Mutations of a nanobody against an Erwinia Ig-like domain

The target is an Ig-like domain-containing protein from an unclassified Erwinia, possibly one domain of it: QVDDLEVAADGLSITGTGEPGASITVRDADGNVISLPGTVVGEDGNFTVSLNIPQTNGETLSVTQTDEAGNPSDPATVDAGDTTPPAQVDDLEVAADGLSITG

The starting binder is a nanobody, numbered sequentially along its chain: QVQLQESGGGLVQAGGSLRLSCAVSGSTISNFAVGWYRQAPGKQREFVASINTYGNTVYRDSVKGRFTISRDNAKNTVYLQMNSLKPEDTAVYYCNAQDVRRYYDGGEYEYWGQGTQVTVSS

Here is the predicted structure of the unmutated complex.
Amino acid sequence: QVDDLEVAADGLSITGTGEPGASITVRDADGNVISLPGTVVGEDGNFTVSLNIPQTNGETLSVTQTDEAGNPSDPATVDAGDTTPPAQVDDLEVAADGLSITG
Amino acid sequence: QVQLQESGGGLVQAGGSLRLSCAVSGSTISNFAVGWYRQAPGKQREFVASINTYGNTVYRDSVKGRFTISRDNAKNTVYLQMNSLKPEDTAVYYCNAQDVRRYYDGGEYEYWGQGTQVTVSS
């Protein structure tokens, strides 16, 4: 599973940690893939995954990592900020879109 | 109907450059995250680079610093500038477009081009 998830202030990226080389996928609450494809966890165990739709309204997001053999992890969740962010989060709206589901 | 057409492939010497284009018809590129993938003979298709509607990019580690993906919404086209080409970059390159606003389970939300051959000679 991925860990240490944090949604960026503008709602357009998520940082976290995972298994080096694993691919990162982010889904919105409706199950749509909203992450930009191609992000893998770095050799240091860190990743930054870009989102295709800003998440700024307190949405619960699901993050999975998939190993090189194609086995997905159990999802980990993180909440996006809202339109009145605390010190760590900023916000934009959710749109239903996403892609690149294999399996 | 959304269609993708790649162009710009060809034969080039190692160290050379090519620019691939992925032109979109039937919709506007501004609604799509676009990626480039490649497949060499006997190998699985692999990710090369992607760009979302906000201009964020991701690159496969082996091409980072050599390849640049960009989008031109006015020309409805995404480009892959490939510099410092190596023989191991030889492959058929495919563009892929994913509609970031209309994704539904079971619906059409992913489109592929037909591919363009890139051959890098030593």

All structures and changes in binding described here are predictions, not measurements.

The first mutant combines Y54N in the binder's CDR2 with D99Y in CDR3. Y54 rests against target L12 and P54, while D99 has no lasting contact. The predicted affinity, set against the starting sequence, comes out far behind, and no reliable binding pose emerges. Removing an aromatic ring from two nonpolar partners is a plausible cause, although the new tyrosine at 99 may share the responsibility.

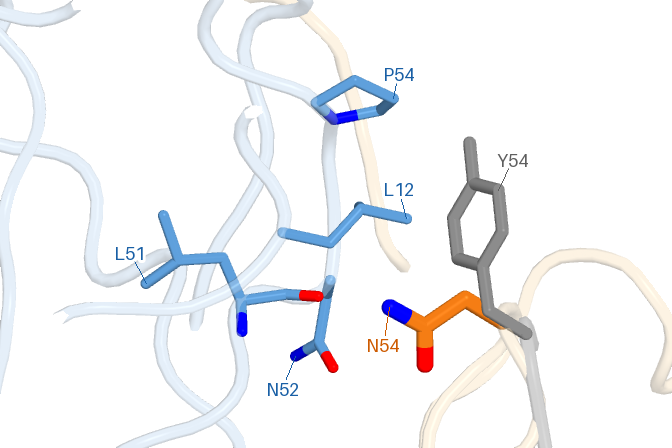
Y54N overlaid on the parent pose near target L12 and P54, with the old side chain gray, the new one orange and target residues blue. Here and below, any dashes link polar atoms that lie close in one sampled model; the discussion ignores those that don't recur across predictions.

The next mutant carries N56G and Q98E. N56, in CDR2, lies against target S50, and Q98, in CDR3, makes no regular contact. With these mutations, the binder is predicted to grip the target far worse, and it has no well-defined pose. Glycine removes a contacting side chain and loosens the backbone, while glutamate adds negative charge against an acidic target. Either could matter.

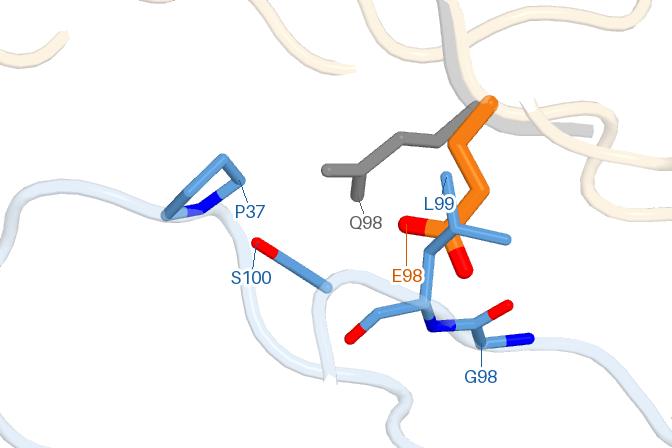
Q98E overlaid on the parent pose, with target P37, G98, L99 and S100.

S50A, D99E and V100E are tried together. Binder S50, in CDR2, touches target L36 and hydrogen-bonds to the backbone of P37. In CDR3, V100 meets target N52 and I53, and D99 has no steady partner. Predicted binding is much weaker, with no convincing placement on the target. Alanine cannot make the serine's side-chain hydrogen bond, and glutamate is a poor neighbor for isoleucine, but the effects cannot be separated.

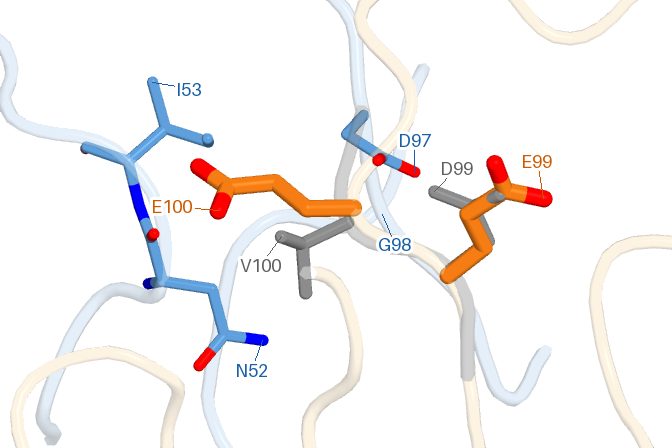
V100E and D99E overlaid on the parent pose, with target N52, I53, D97 and G98.

V58L alters a CDR2 residue that sits on target L36 and G38. The computed affinity falls far below that of the parent sequence, and the pose becomes uncertain. Leucine is just as nonpolar as valine but reaches farther. Since a target glycine lets the binder come close to the backbone, there may be little room for the extra length.

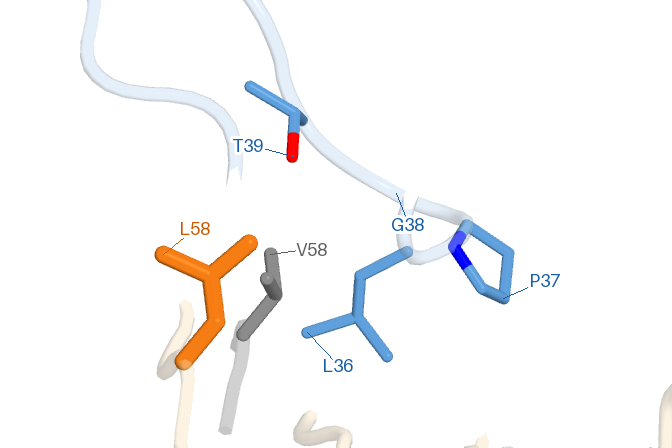
V58L beside target L36, P37, G38 and T39.

A33V enlarges a CDR1 alanine that only grazes target L36 and N52. With this mutation, the binder is expected to hold the target better. V33 now packs against target N52, and the binder's own N52 gains a hydrogen bond to that same residue. The two added methyl groups probably fill a small gap and help position the asparagines. This mutant becomes the parent sequence.

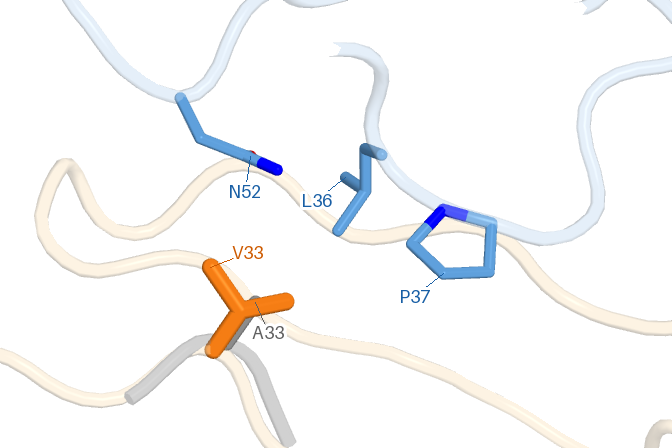
A33V beside target L36, P37 and N52.

V33A, N56S and T57A shorten three binder side chains. V33 contacts target N52, N56 contacts target S50, and T57 in CDR2 brushes L36. Binding is predicted to be much weaker, and no dependable pose is found. Giving up the valine presumably costs what it had gained. The starting sequence has a defined pose with A33, however, so the CDR2 mutations probably contribute too.

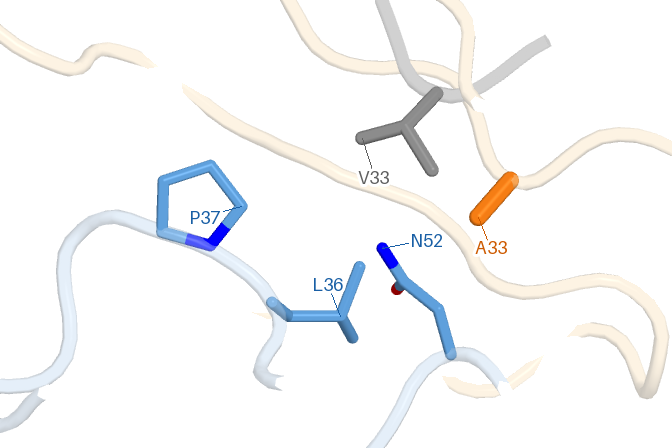
V33A beside target L36, P37 and N52.

V58A is paired with Y103L in CDR3. V58 covers target L36 and G38, while Y103 lies against N32, I34 and I53 and hydrogen-bonds to target N52. In predicted affinity, this mutant comes out ahead of the parent sequence. A58 keeps both of the valine's partners, and binder S50 gains packing against P37. L103 retains N32 and I53 but loses I34 and the hydrogen bond. A smaller residue at 58 may let CDR2 settle closer, in keeping with V58L, though neither mutation is tested alone. Both are carried forward.

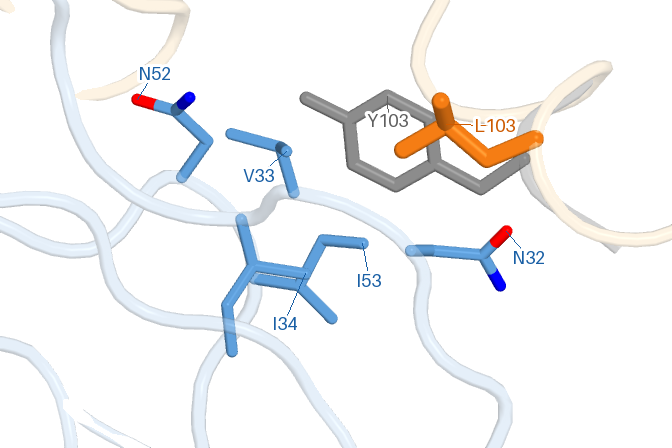
Y103L beside target N32, V33, I34, N52 and I53.

N56T replaces the binder asparagine that leans on target S50. The modelled grip on the target is worse. T56 touches L36 instead, and binder N52 loses its hydrogen bond to the backbone of target L51. Threonine branches at the beta carbon, next to the main chain, and this shape may disturb the neighboring bond.

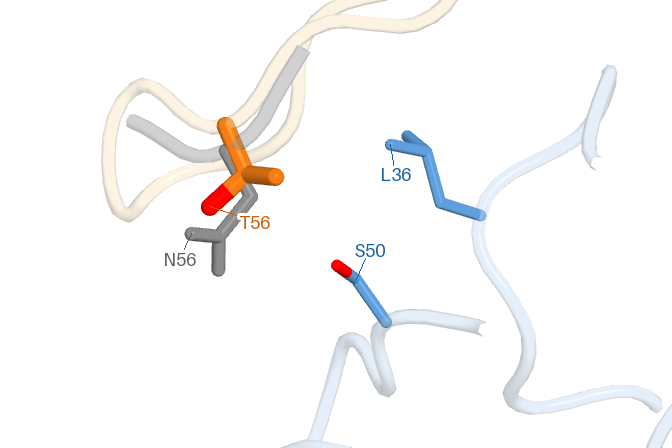
N56T beside target L36 and S50.

Another mutant combines V33L, V100H and Y104R. Binder V33 abuts target N52, and V100 now makes only glancing contact with target N52 and I53. Y104, in CDR3, hydrogen-bonds to D28 and rests on I53. Computed binding is far weaker, with no trustworthy pose. Leucine or histidine may crowd the area around target N52, and arginine gives up the ring that covers I53. Any attraction between arginine and D28 is apparently not enough to rescue the combination.

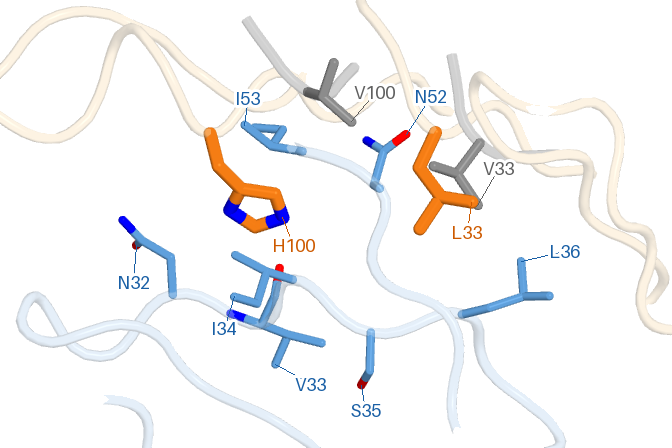
V33L and V100H beside target N32, I34, L36, N52 and I53.

V34F in CDR1 comes with T53G and N56H in CDR2. Binder V34 has no persistent contact, T53 just reaches target N52, and N56 touches target S50. The predicted affinity surpasses that of the parent sequence. H56 keeps the contact with target S50 and adds L12, whereas F34 and G53 make no steady contacts. The flat imidazole ring spanning two target residues is the most visible explanation, but the other mutations could act through loop shape. All three enter the parent sequence.

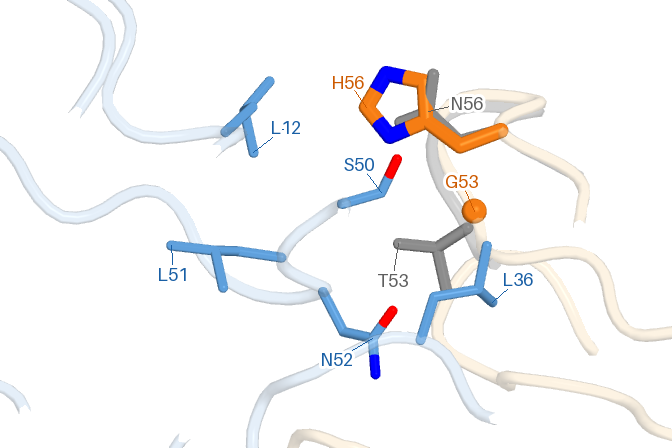
N56H and T53G beside target L12, L36, S50, L51 and N52.

S50N and Y104P change both CDR2 and CDR3. Binder S50 fits against target L36 and P37 and hydrogen-bonds to the P37 backbone. Y104 hydrogen-bonds to D28 and lies across D28, N32 and I53. This binder is predicted to grip the target far worse. N50 preserves the hydrogen bond and the L36 contact but no longer packs against P37, and P104 keeps none of the tyrosine's contacts. The loss at 104 looks the larger, and proline may also reshape the loop, but the two mutations are not isolated.

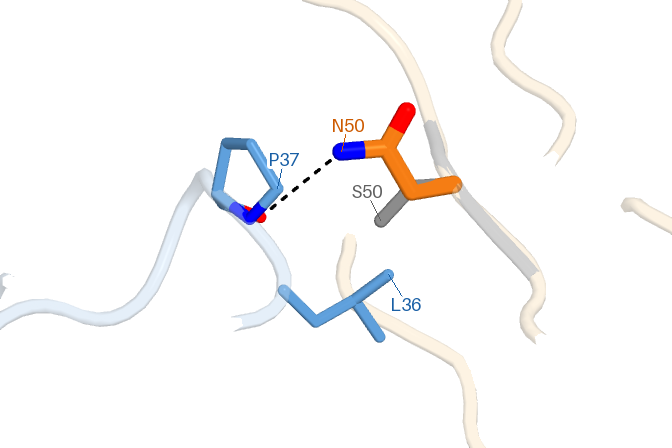
S50N beside target L36 and P37, with the parent binder overlaid on the new pose.

Y54G removes the binder side chain that lies on target L12 and P54. Predicted binding is much weaker. G54 has no stable contact, and the hydrogen bond from binder N52 to the L51 backbone disappears as well. The ring therefore seems both to cover a nonpolar patch and to steady the surrounding loop, which would also fit the earlier mutant containing Y54N.

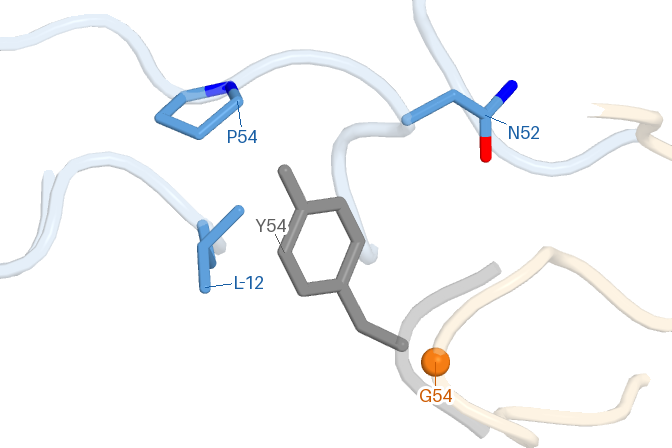
Y54G beside target L12, N52 and P54.

Y54F takes only the hydroxyl from that tyrosine, whose partners are target L12 and P54. The expected affinity comes out about even with that of the parent sequence. F54 keeps both contacts, suggesting that the ring does the work and the hydroxyl adds little. The parent sequence retains tyrosine.

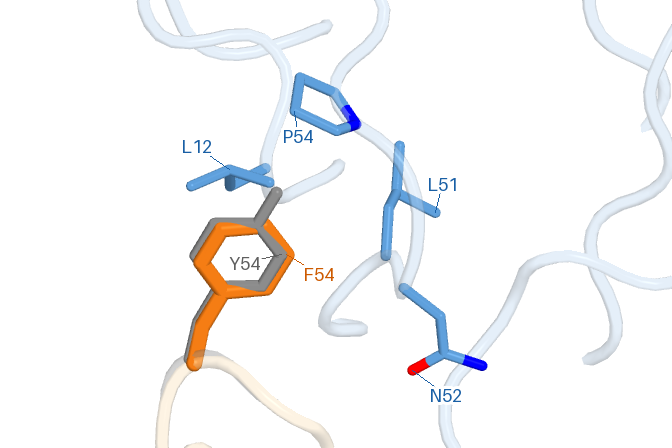
Y54F beside target L12, L51, N52 and P54.

I51V and A58I both lie in CDR2, where I51 skims target L36 and A58 sits on L36 and G38. With this pair, the predicted hold on the target is worse. V51 still only skims L36, while I58 adds T39 to the alanine's contacts. The pose shifts, and binder S50 loses its packing against P37. New hydrogen bonds join binder S30 and N31 to target Q88, and binder G53 to the backbone of V89, yet they do not appear to compensate. Bulk at 58 may be displacing the binder, although a part for I51V cannot be excluded.

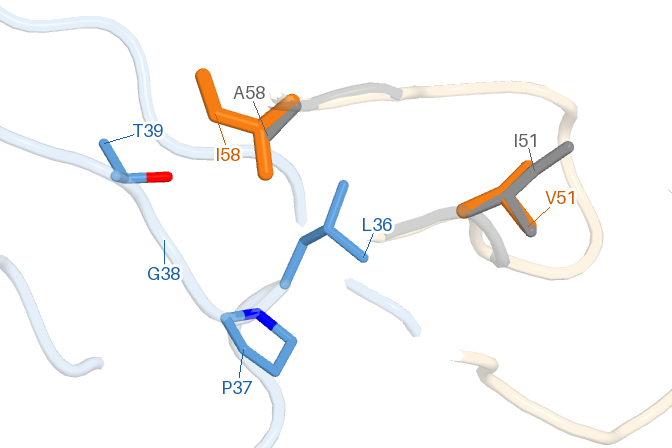
A58I and I51V beside target L36, P37, G38 and T39, with the parent binder overlaid on the new pose.

H56I replaces the binder histidine that spans target L12 and S50. Binding is computed to be weaker. I56 leaves both partners for L36, and binder N52 again loses its bond to the L51 backbone, though L103 picks up contact with N32. The pattern repeats that of N56T. One residue is polar and the other is not, so their shared beta branching is the likelier cause.

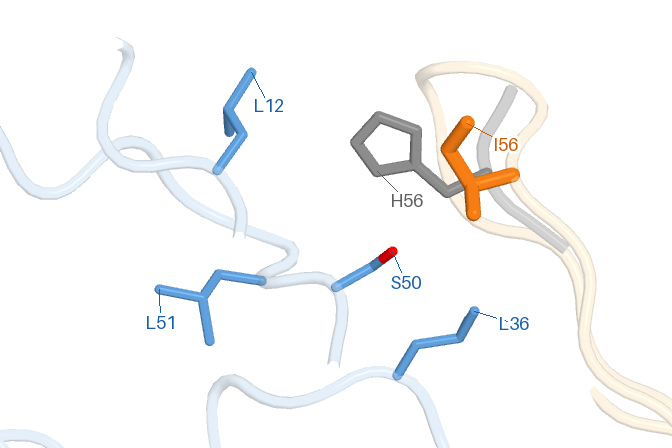
H56I beside target L12, L36, S50 and L51.

A58H is combined with Y104L. Binder A58 contacts target L36 and G38, and Y104 covers D28, N32 and I53 while hydrogen-bonding to D28. The predicted affinity trails that of the parent sequence. H58 hydrogen-bonds to the G38 backbone and touches G38 and T39 but leaves L36, and L104 keeps only I53. The pose moves: binder S30 and N31 bond to target Q88, Y54 reaches P86, and binder S50 loses its packing against P37. The resemblance to the A58I mutant points again to crowding at 58, probably compounded by the lost tyrosine contacts.

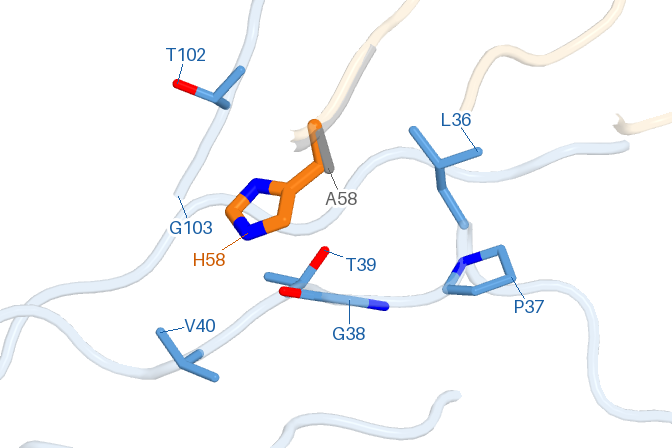
A58H beside target L36, P37, G38 and T39, with the parent binder overlaid on the new pose.

S50M and H56T alter two contacting residues of CDR2. Binder S50 nestles against target L36 and P37, bonding to the P37 backbone, and H56 touches target L12 and S50. With these mutations, the modelled grip is far worse, and the binder has no settled pose. Methionine is much longer than serine and lacks its hydroxyl, while threonine at 56 has already proved unfavorable in an earlier parent sequence. Both probably contribute.

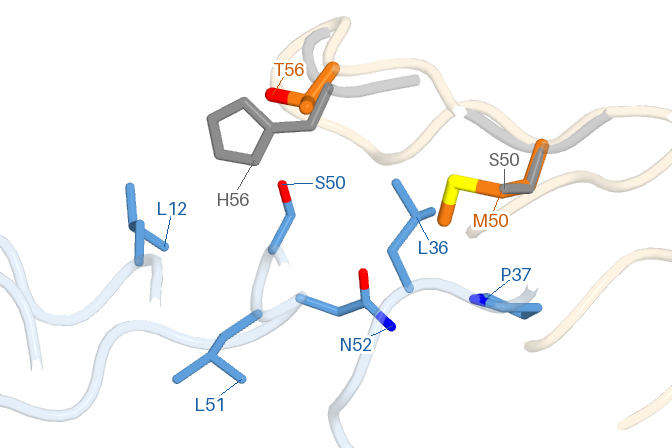
S50M and H56T overlaid on the parent pose, with target L12, L36, P37, S50, L51 and N52.

The best design carries A33V, V34F, T53G, N56H, V58A and Y103L. It is predicted to bind far better than the starting sequence, with a confidently modelled interface: QVQLQESGGGLVQAGGSLRLSCAVSGSTISNFVFGWYRQAPGKQREFVASINGYGHTAYRDSVKGRFTISRDNAKNTVYLQMNSLKPEDTAVYYCNAQDVRRLYDGGEYEYWGQGTQVTVSS

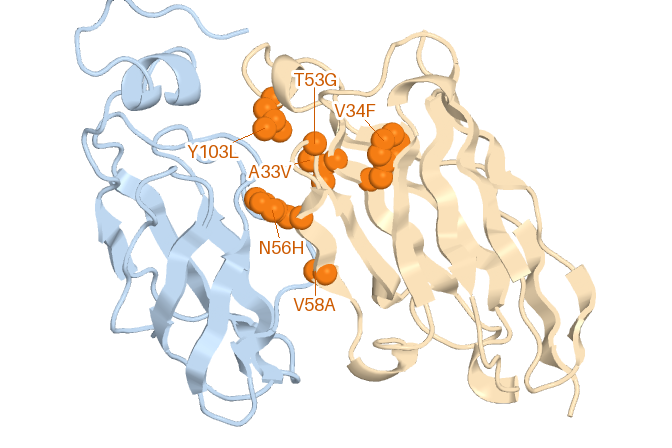
The final complex, with the target pale blue, the binder pale orange and side chains that differ from the start shown as orange spheres.

Against this target, the predictions favor an interface centered on CDR2. Binder position 54 calls for an aromatic ring, tyrosine or phenylalanine, over target L12 and P54. The best design has histidine at 56, reaching target L12 and S50, and small residues facing the L36 to G38 loop: serine at 50 for the backbone hydrogen bond and alanine at 58, with framework F47 also on P37 and G38. Binder N52, never mutated here, bonds to target N52 and the L51 backbone, apparently helped by valine at 33. In CDR3, V100 meets I53, and tyrosine at 104 supplies both a ring for packing and a hydrogen bond to D28. L103 makes no steady contact in the final model.

The predictions disfavor removing the ring at 54, beta branching at 56 and anything larger than valine at 58. Replacements of binder S50, V100 and Y104 also fare poorly, though they are seen only in combination. Overall, the predictions favor side chains sized to preserve the close fit and the hydrogen bonds to the target's backbone over bulkier ones that gain contacts by shifting the binder.